Q: The target is a histidine kinase from Alphaproteobacteria, possibly a single domain of it: MTHFLITEDKPDGYRLEDILKIIRKDIFLRTTKIMDDDRAEAQIVMNNNVEILGLLSAAIAKAEESTTILQKSFGPSREGEPRIGV

The starting design is a 72-residue minibinder: NPNSPAAKAARKRPKILKLFREFEEKAEKGAEAAAEAAEVIGEEEEGRLYEDYLNKLMDKTVKQFLDVLREN

Backbone model:
Amino acid sequence: MTHFLITEDKPDGYRLEDILKIIRKDIFLRTTKIMDDDRAEAQIVMNNNVEILGLLSAAIAKAEESTTILQKSFGPSREGEPRIGV
Amino acid sequence: NPNSPAAKAARKRPKILKLFREFEEKAEKGAEAAAEAAEVIGEEEEGRLYEDYLNKLMDKTVKQFLDVLREN
Repeated sequence: MTHFLITEDKPDGYRLEDILKIIRKDIFLRTTKIMDDDRAEAQIVMNNNVEILGLLSAAIAKAEESTTILQKSFGPSREGEPRIGV
Repeated sequence: NPNSPAAKAARKRPKILKLFREFEEKAEKGAEAAAEAAEVIGEEEEGRLYEDYLNKLMDKTVKQFLDVLREN
């Protein structure tokens, strides 16, 4: 599996779908704070955010599908993979 | 033209706003239930369960947004 944002404090990093869910939550909640704003700029941002949320949910679904495929294709992890000349 | 992008957006905006309000109501009711559960299962476990609930609610709500966006 591919992990992102690997640091000393988080050596396992994040799965792509985890990152996308964090971003979706932030944008979703920000949008709820402006949904009743009648200013034209706020309505444009709201409409754009709704479309972005749709794209993010589609991306999350694809990332989850890829994770499932990789887990099935490579199976459960084993204690180290033997290699010739270990 | 009733099929112009502007006409479609105008018909869809009230439906999108309604979905956000329904999300807020369900999220608030879920937070109230989570606060009650925290006394039984502890704050850490409750926080994780509420986060899972909120992610599922957002996913459902976004799917409803997509349904509205695809209407003619």

How does it sit on the target?

A: Two binder helices lie against a mostly helical surface. The binder's F20, F23, M58, T61, V62 and F65 gather around target F28, while its L17 meets target M35 and M46 and its L69 meets target V50. Salt bridges join binder R21, E51 and D59 to target D36, K25 and R24, respectively. All structures and binding effects here are computed, not measured.

Q: Should the first round's mutation, V to R at position 62, go into affinity maturation?

A: No; it is predicted to undermine binding severely. The valine, on helix 2, rests against target F28 and L53, and with arginine no reliable complex emerges. A long, charged side chain probably cannot fit this greasy patch. The starting design stays the current lead.

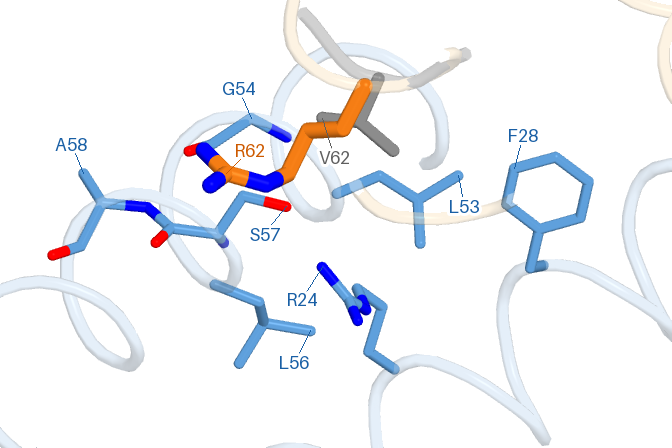
V to R at position 62, overlaid on the earlier pose near target F28 and L53, with the old side chain gray, the new one orange and target residues blue. Here and below, any dashes link polar atoms that lie close in one sampled model; the text follows the consensus of the predictions, so the two can differ.

Q: Would swapping the current lead for a variant with D to M at position 59 and L to F at position 69 improve our hit?

A: No, the prediction is a setback. Methionine gives up the aspartate's salt bridge and only grazes target R24, which also loses its backbone hydrogen bond with binder N55. Phenylalanine keeps the leucine's contact with target V50 and adds target E51. The lost charge pair is a plausible cause, though this round cannot separate the mutations.

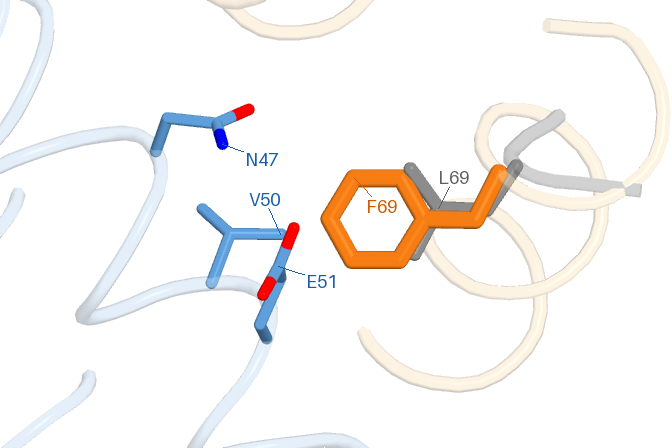
L to F at position 69, beside target N47, V50 and E51.

Q: Is the variant with D to K at position 59 worse at binding than the current lead?

A: Yes, it is predicted to be worse. The salt bridge to target R24 disappears, and lysine merely brushes that arginine and target S57. Since neutral and positive replacements both appear in weaker variants, an acid seems the best partner for the arginine.

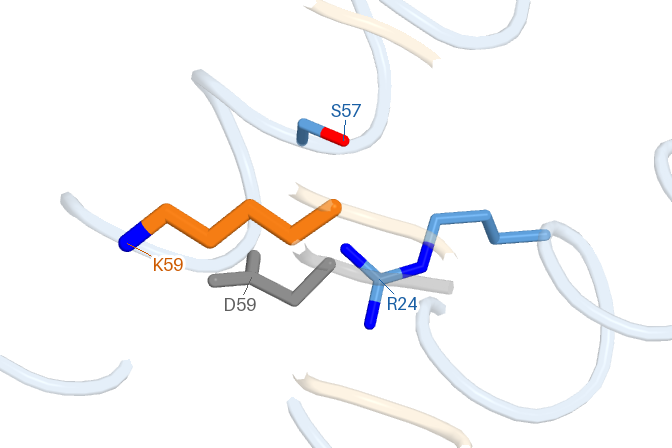
D to K at position 59, with target R24 and S57.

Q: Explain what M to D at position 58 does to binding.

A: It greatly impairs predicted binding. Methionine lies against target K25 and F28 from helix 2, whereas the aspartate variant cannot be placed with confidence. Aspartate is short and costly to strip of water, so it likely makes a poor cover for an aromatic ring, even with a lysine nearby.

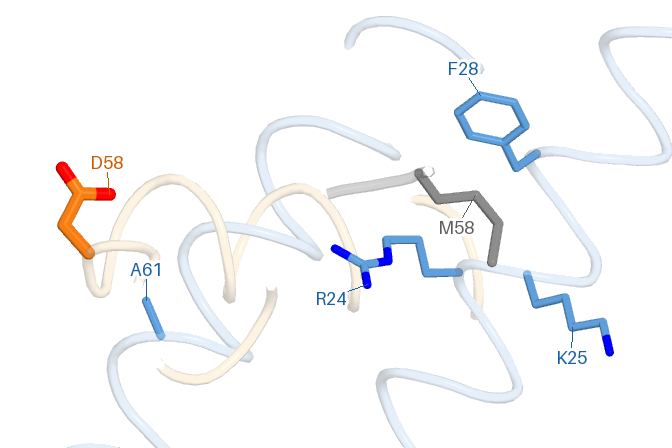
M to D at position 58, overlaid on the earlier pose near target R24, K25 and F28.

Q: Should R to K at position 21 and M to G at position 58 be taken forward together?

A: No; in the predictions they badly undermine binding. Lysine preserves the salt bridge to target D36 and adds contact with target M35. Glycine loses the methionine's packing against target K25 and F28, hardly reaching the surface. That loss is the likelier culprit, given the previous round, and glycine may also loosen the helix.

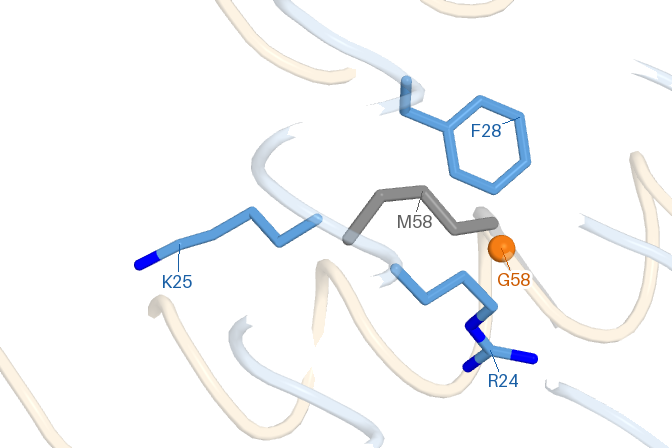
M to G at position 58, facing target R24, K25 and F28.

Q: Would adopting V to W at position 62 improve on the current lead?

A: No, it is a computed setback. Tryptophan lies against target G54 and S57 instead of the valine's partners, target F28 and L53. Being hydrophobic is apparently not enough here, as the ring seems too large for the space valine occupies.

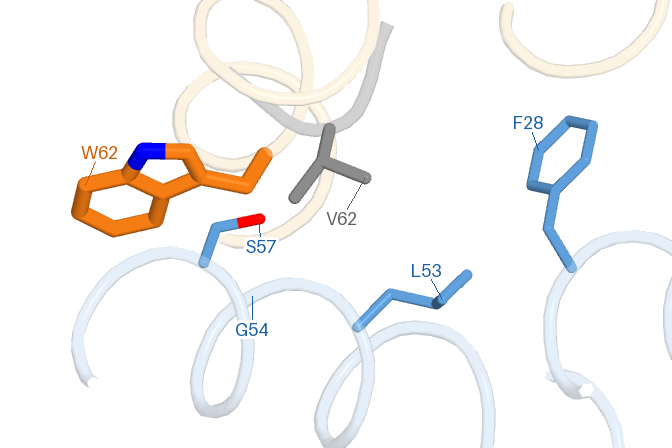
V to W at position 62, among target F28, L53, G54 and S57.

Q: Does F to G at position 23 make a worse binder than the current lead?

A: Yes, worse in the model. The phenylalanine reaches from helix 1 to target F28, which glycine scarcely contacts, and binder V62 loses its hold on that ring too. Thinner packing, a more flexible helix, or both could be responsible.

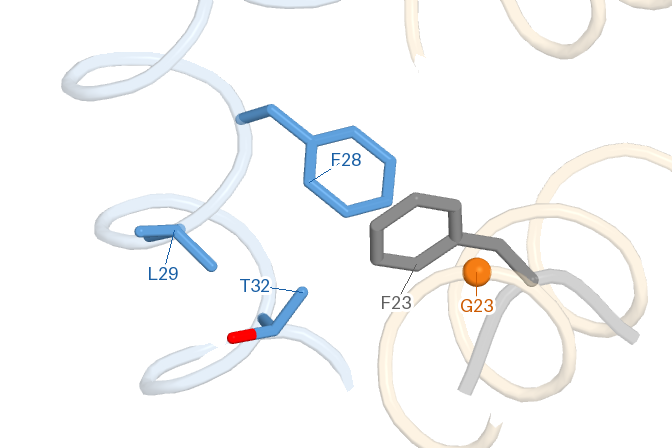
F to G at position 23, near target F28, L29 and T32.

Q: What do A to R at position 31 and V to I at position 62 do to binding?

A: They enhance predicted binding, and this variant becomes the current lead. Position 31 has no lasting target contact with either side chain. Isoleucine keeps the valine's contacts with target F28 and L53 and adds target R24. Farther along helix 2, L66 and R70 engage target E51, the latter through a salt bridge, and binder L69 reaches target N47. A slightly larger branched side chain plausibly fills the site better, but neither mutation is tested alone.

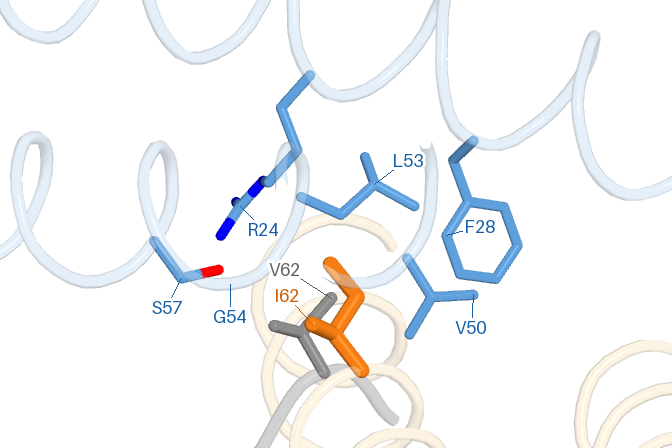
V to I at position 62, with target R24, F28 and L53.

Q: Should R to E at position 48 go into affinity maturation?

A: It is optional; predicted binding seems unaffected. Neither side chain at this helix 2 position holds a steady contact with the target, which probably explains why reversing the charge matters so little. The current lead keeps arginine.

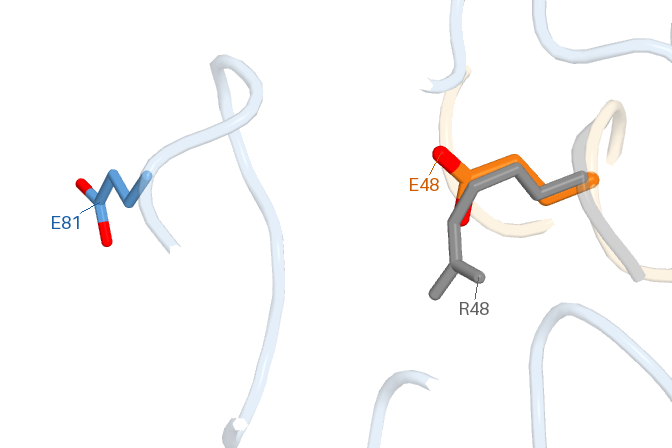
R to E at position 48, shown with target E81.

Q: Would switching to L to K at position 54 plus F to R at position 65 improve our hit?

A: No, a large setback is predicted. In the current lead, L54 skims target K25, and F65 sits against target F28, M35 and V50. The variant has no dependable docked arrangement. One mutation puts a positive charge near a lysine and the other puts one in a nonpolar patch, so either could contribute.

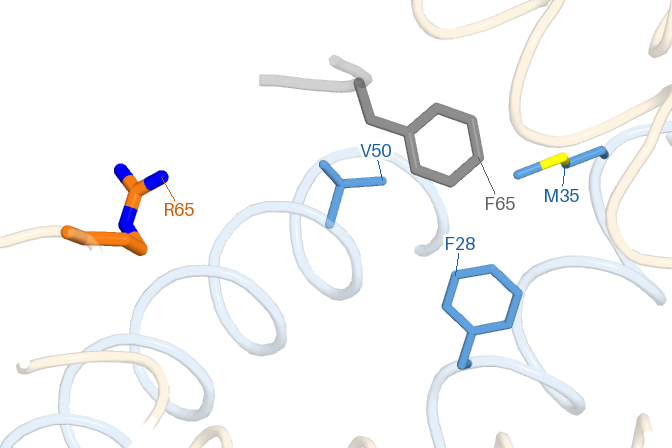
F to R at position 65, overlaid on the earlier pose near target F28, M35 and V50.

Q: Is the variant with F to W at position 23 worse than the current lead?

A: No, their predicted binding is comparable. Tryptophan retains the contact with target F28 and extends to target L29. There seems to be room for a larger ring but no reward for it, so phenylalanine stays.

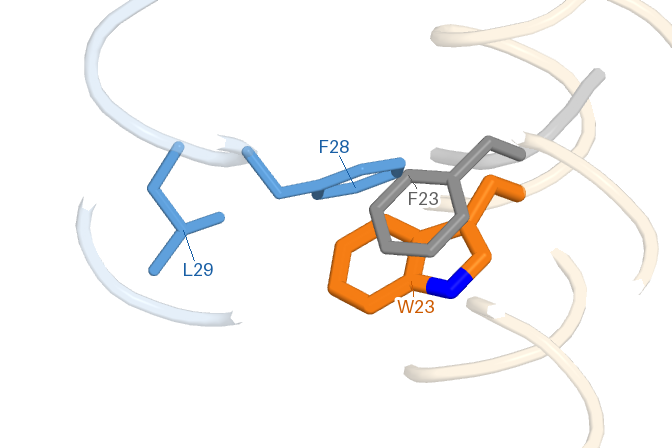
F to W at position 23, beside target F28 and L29.

Q: Explain what E to L at position 24 does.

A: It enhances modelled binding and joins the current lead. The glutamate has no stable target partner, while leucine settles from helix 1 onto target T32 and M35, probably extending the nonpolar interface. Nearby contacts shift as well: binder R13 gains a salt bridge to target D38, while binder I16 and F65 let go of target M35.

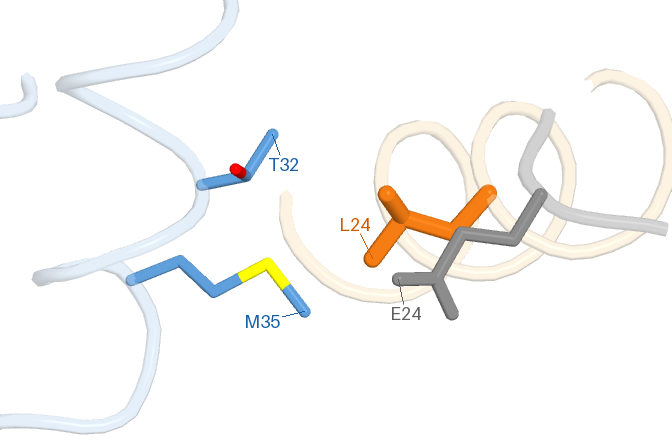
E to L at position 24, with target T32 and M35.

Q: Should F to K at position 20 be taken forward?

A: Yes; it is predicted to boost binding, and the current lead takes it on. The phenylalanine touches target F28, T31, T32, M35 and V50. Lysine keeps only T32 and M35 of these but forms a salt bridge with target D36. Its hydrocarbon stem may supply enough packing while its charged tip pairs with the acid. Binder I16 also regains target M35, and binder R13 trades its salt bridge with target D38 for simple packing.

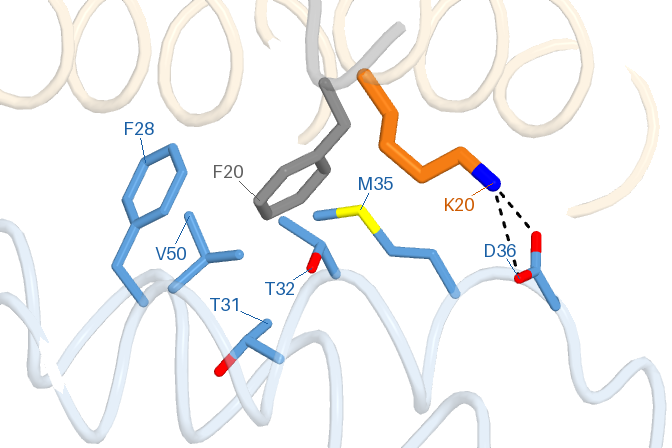
F to K at position 20, near target F28, T32, M35 and D36.

Q: Would a variant with I to W at position 16 and F to I at position 23 be an improvement on the current lead?

A: No, it is expected to be a setback. Tryptophan adds target M46 and V50 to the isoleucine's contact with target M35, and position 23 still meets target F28. However, binder L17 loses its packing on target M35, and binder R13 loses its hydrogen bond to that residue's backbone. The bulky ring may displace its helix 1 neighbours, though its effect is not isolated.

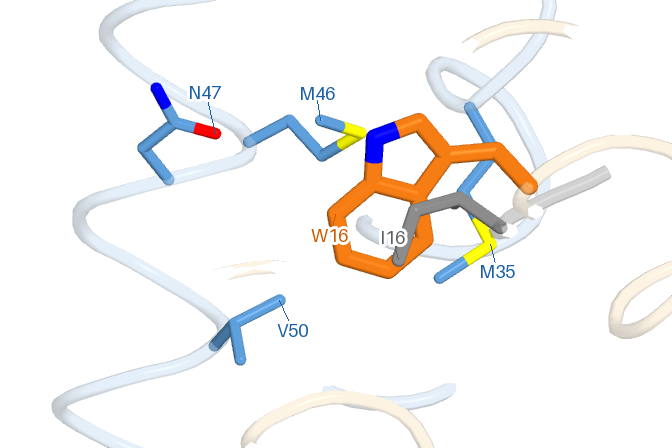
I to W at position 16, among target M35, M46 and V50.

Q: Is binding worse with F to V at position 23 alone?

A: No, it is predicted to be comparable, and the current lead is unchanged. Valine reaches target F28, as phenylalanine does. With tryptophan also tolerated and glycine not, this position seems to need a nonpolar side chain of no particular size. That points to the tryptophan at position 16 as the previous round's likelier problem.

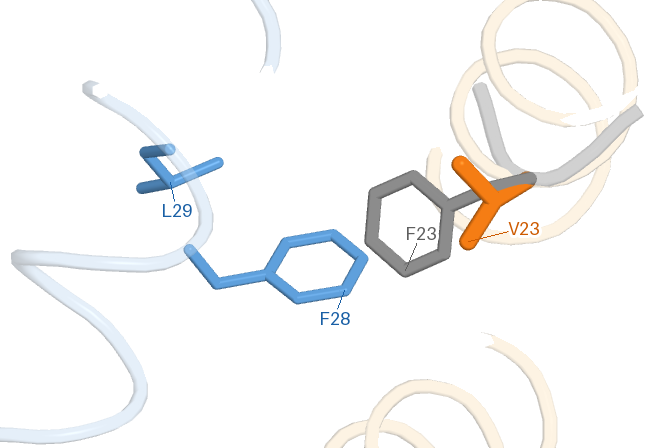
F to V at position 23, next to target F28 and L29.

Q: What does L to W at position 66 do to binding?

A: It impairs computed binding, so leucine stays. Tryptophan keeps the contacts with target V50 and E51, adds target G54 and hydrogen-bonds to the backbone of target V50. Yet the salt bridge between binder R70 and target E51 is lost, which may outweigh those gains.

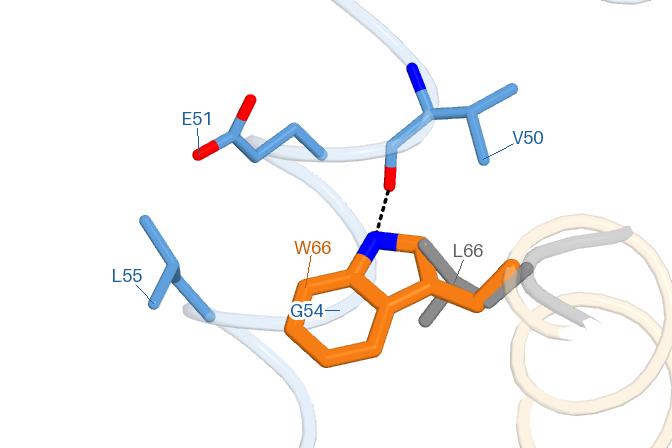
L to W at position 66, with target V50, E51 and G54.

Q: Should F to A at position 65 go into affinity maturation?

A: It is optional; predicted binding looks unaffected, and the current lead keeps phenylalanine. The ring contacts target F28, M35 and V50, whereas alanine only grazes V50. Binder I16 gains target M46 and binder K20 gains a hydrogen bond to the backbone of target T32, but the contacts do not fully explain why losing the ring costs so little.

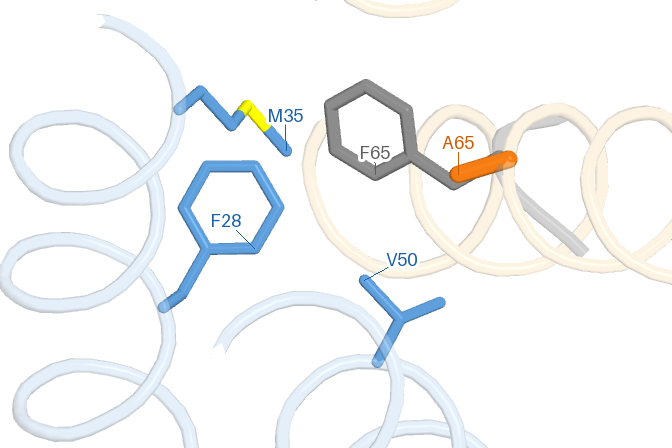
F to A at position 65, facing target F28, M35 and V50.

Q: Which design ranks best overall?

A: The one combining F to K at position 20, E to L at position 24, A to R at position 31 and V to I at position 62. Its predicted binding is far better than the starting design's, and its interface is modelled with confidence, although L24 no longer shows a steady target contact.

Its sequence is: NPNSPAAKAARKRPKILKLKREFLEKAEKGREAAAEAAEVIGEEEEGRLYEDYLNKLMDKTIKQFLDVLREN

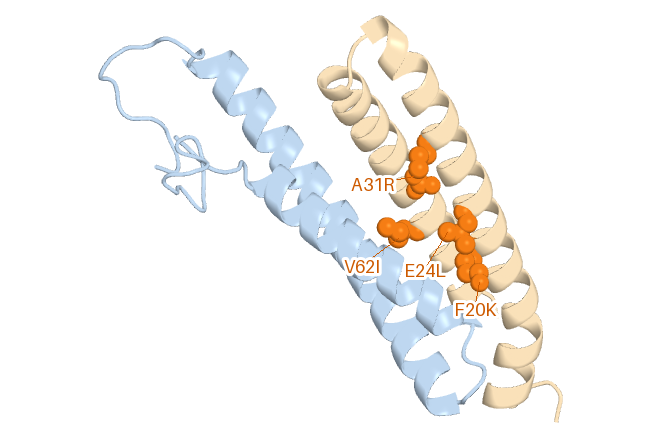
The whole final complex, with the target pale blue, the binder pale orange and side chains that differ from the start as orange spheres.

Q: What does this target want from a binder?

A: The predictions favor a fitted nonpolar cover for target F28: methionine at binder position 58, a modest branched side chain such as isoleucine at 62, and a hydrophobic one, small or large, at 23. Around target T32 and M35, they favor leucine at binder position 24 and lysine at 20, which also pairs with target D36. They also favor an acid at binder position 59 for target R24, and leucine at 66, with binder R70 pairing with target E51.

They disfavor aspartate at binder position 58, arginine at 62, glycine at 23 and probably 58, and tryptophan at 62, 66 and probably 16. Binder position 48 tolerates either charge, and 65 can shrink to alanine, though arginine there is suspect. Overall, they favor side chains that match the local shape and charge over those that simply touch more of the target.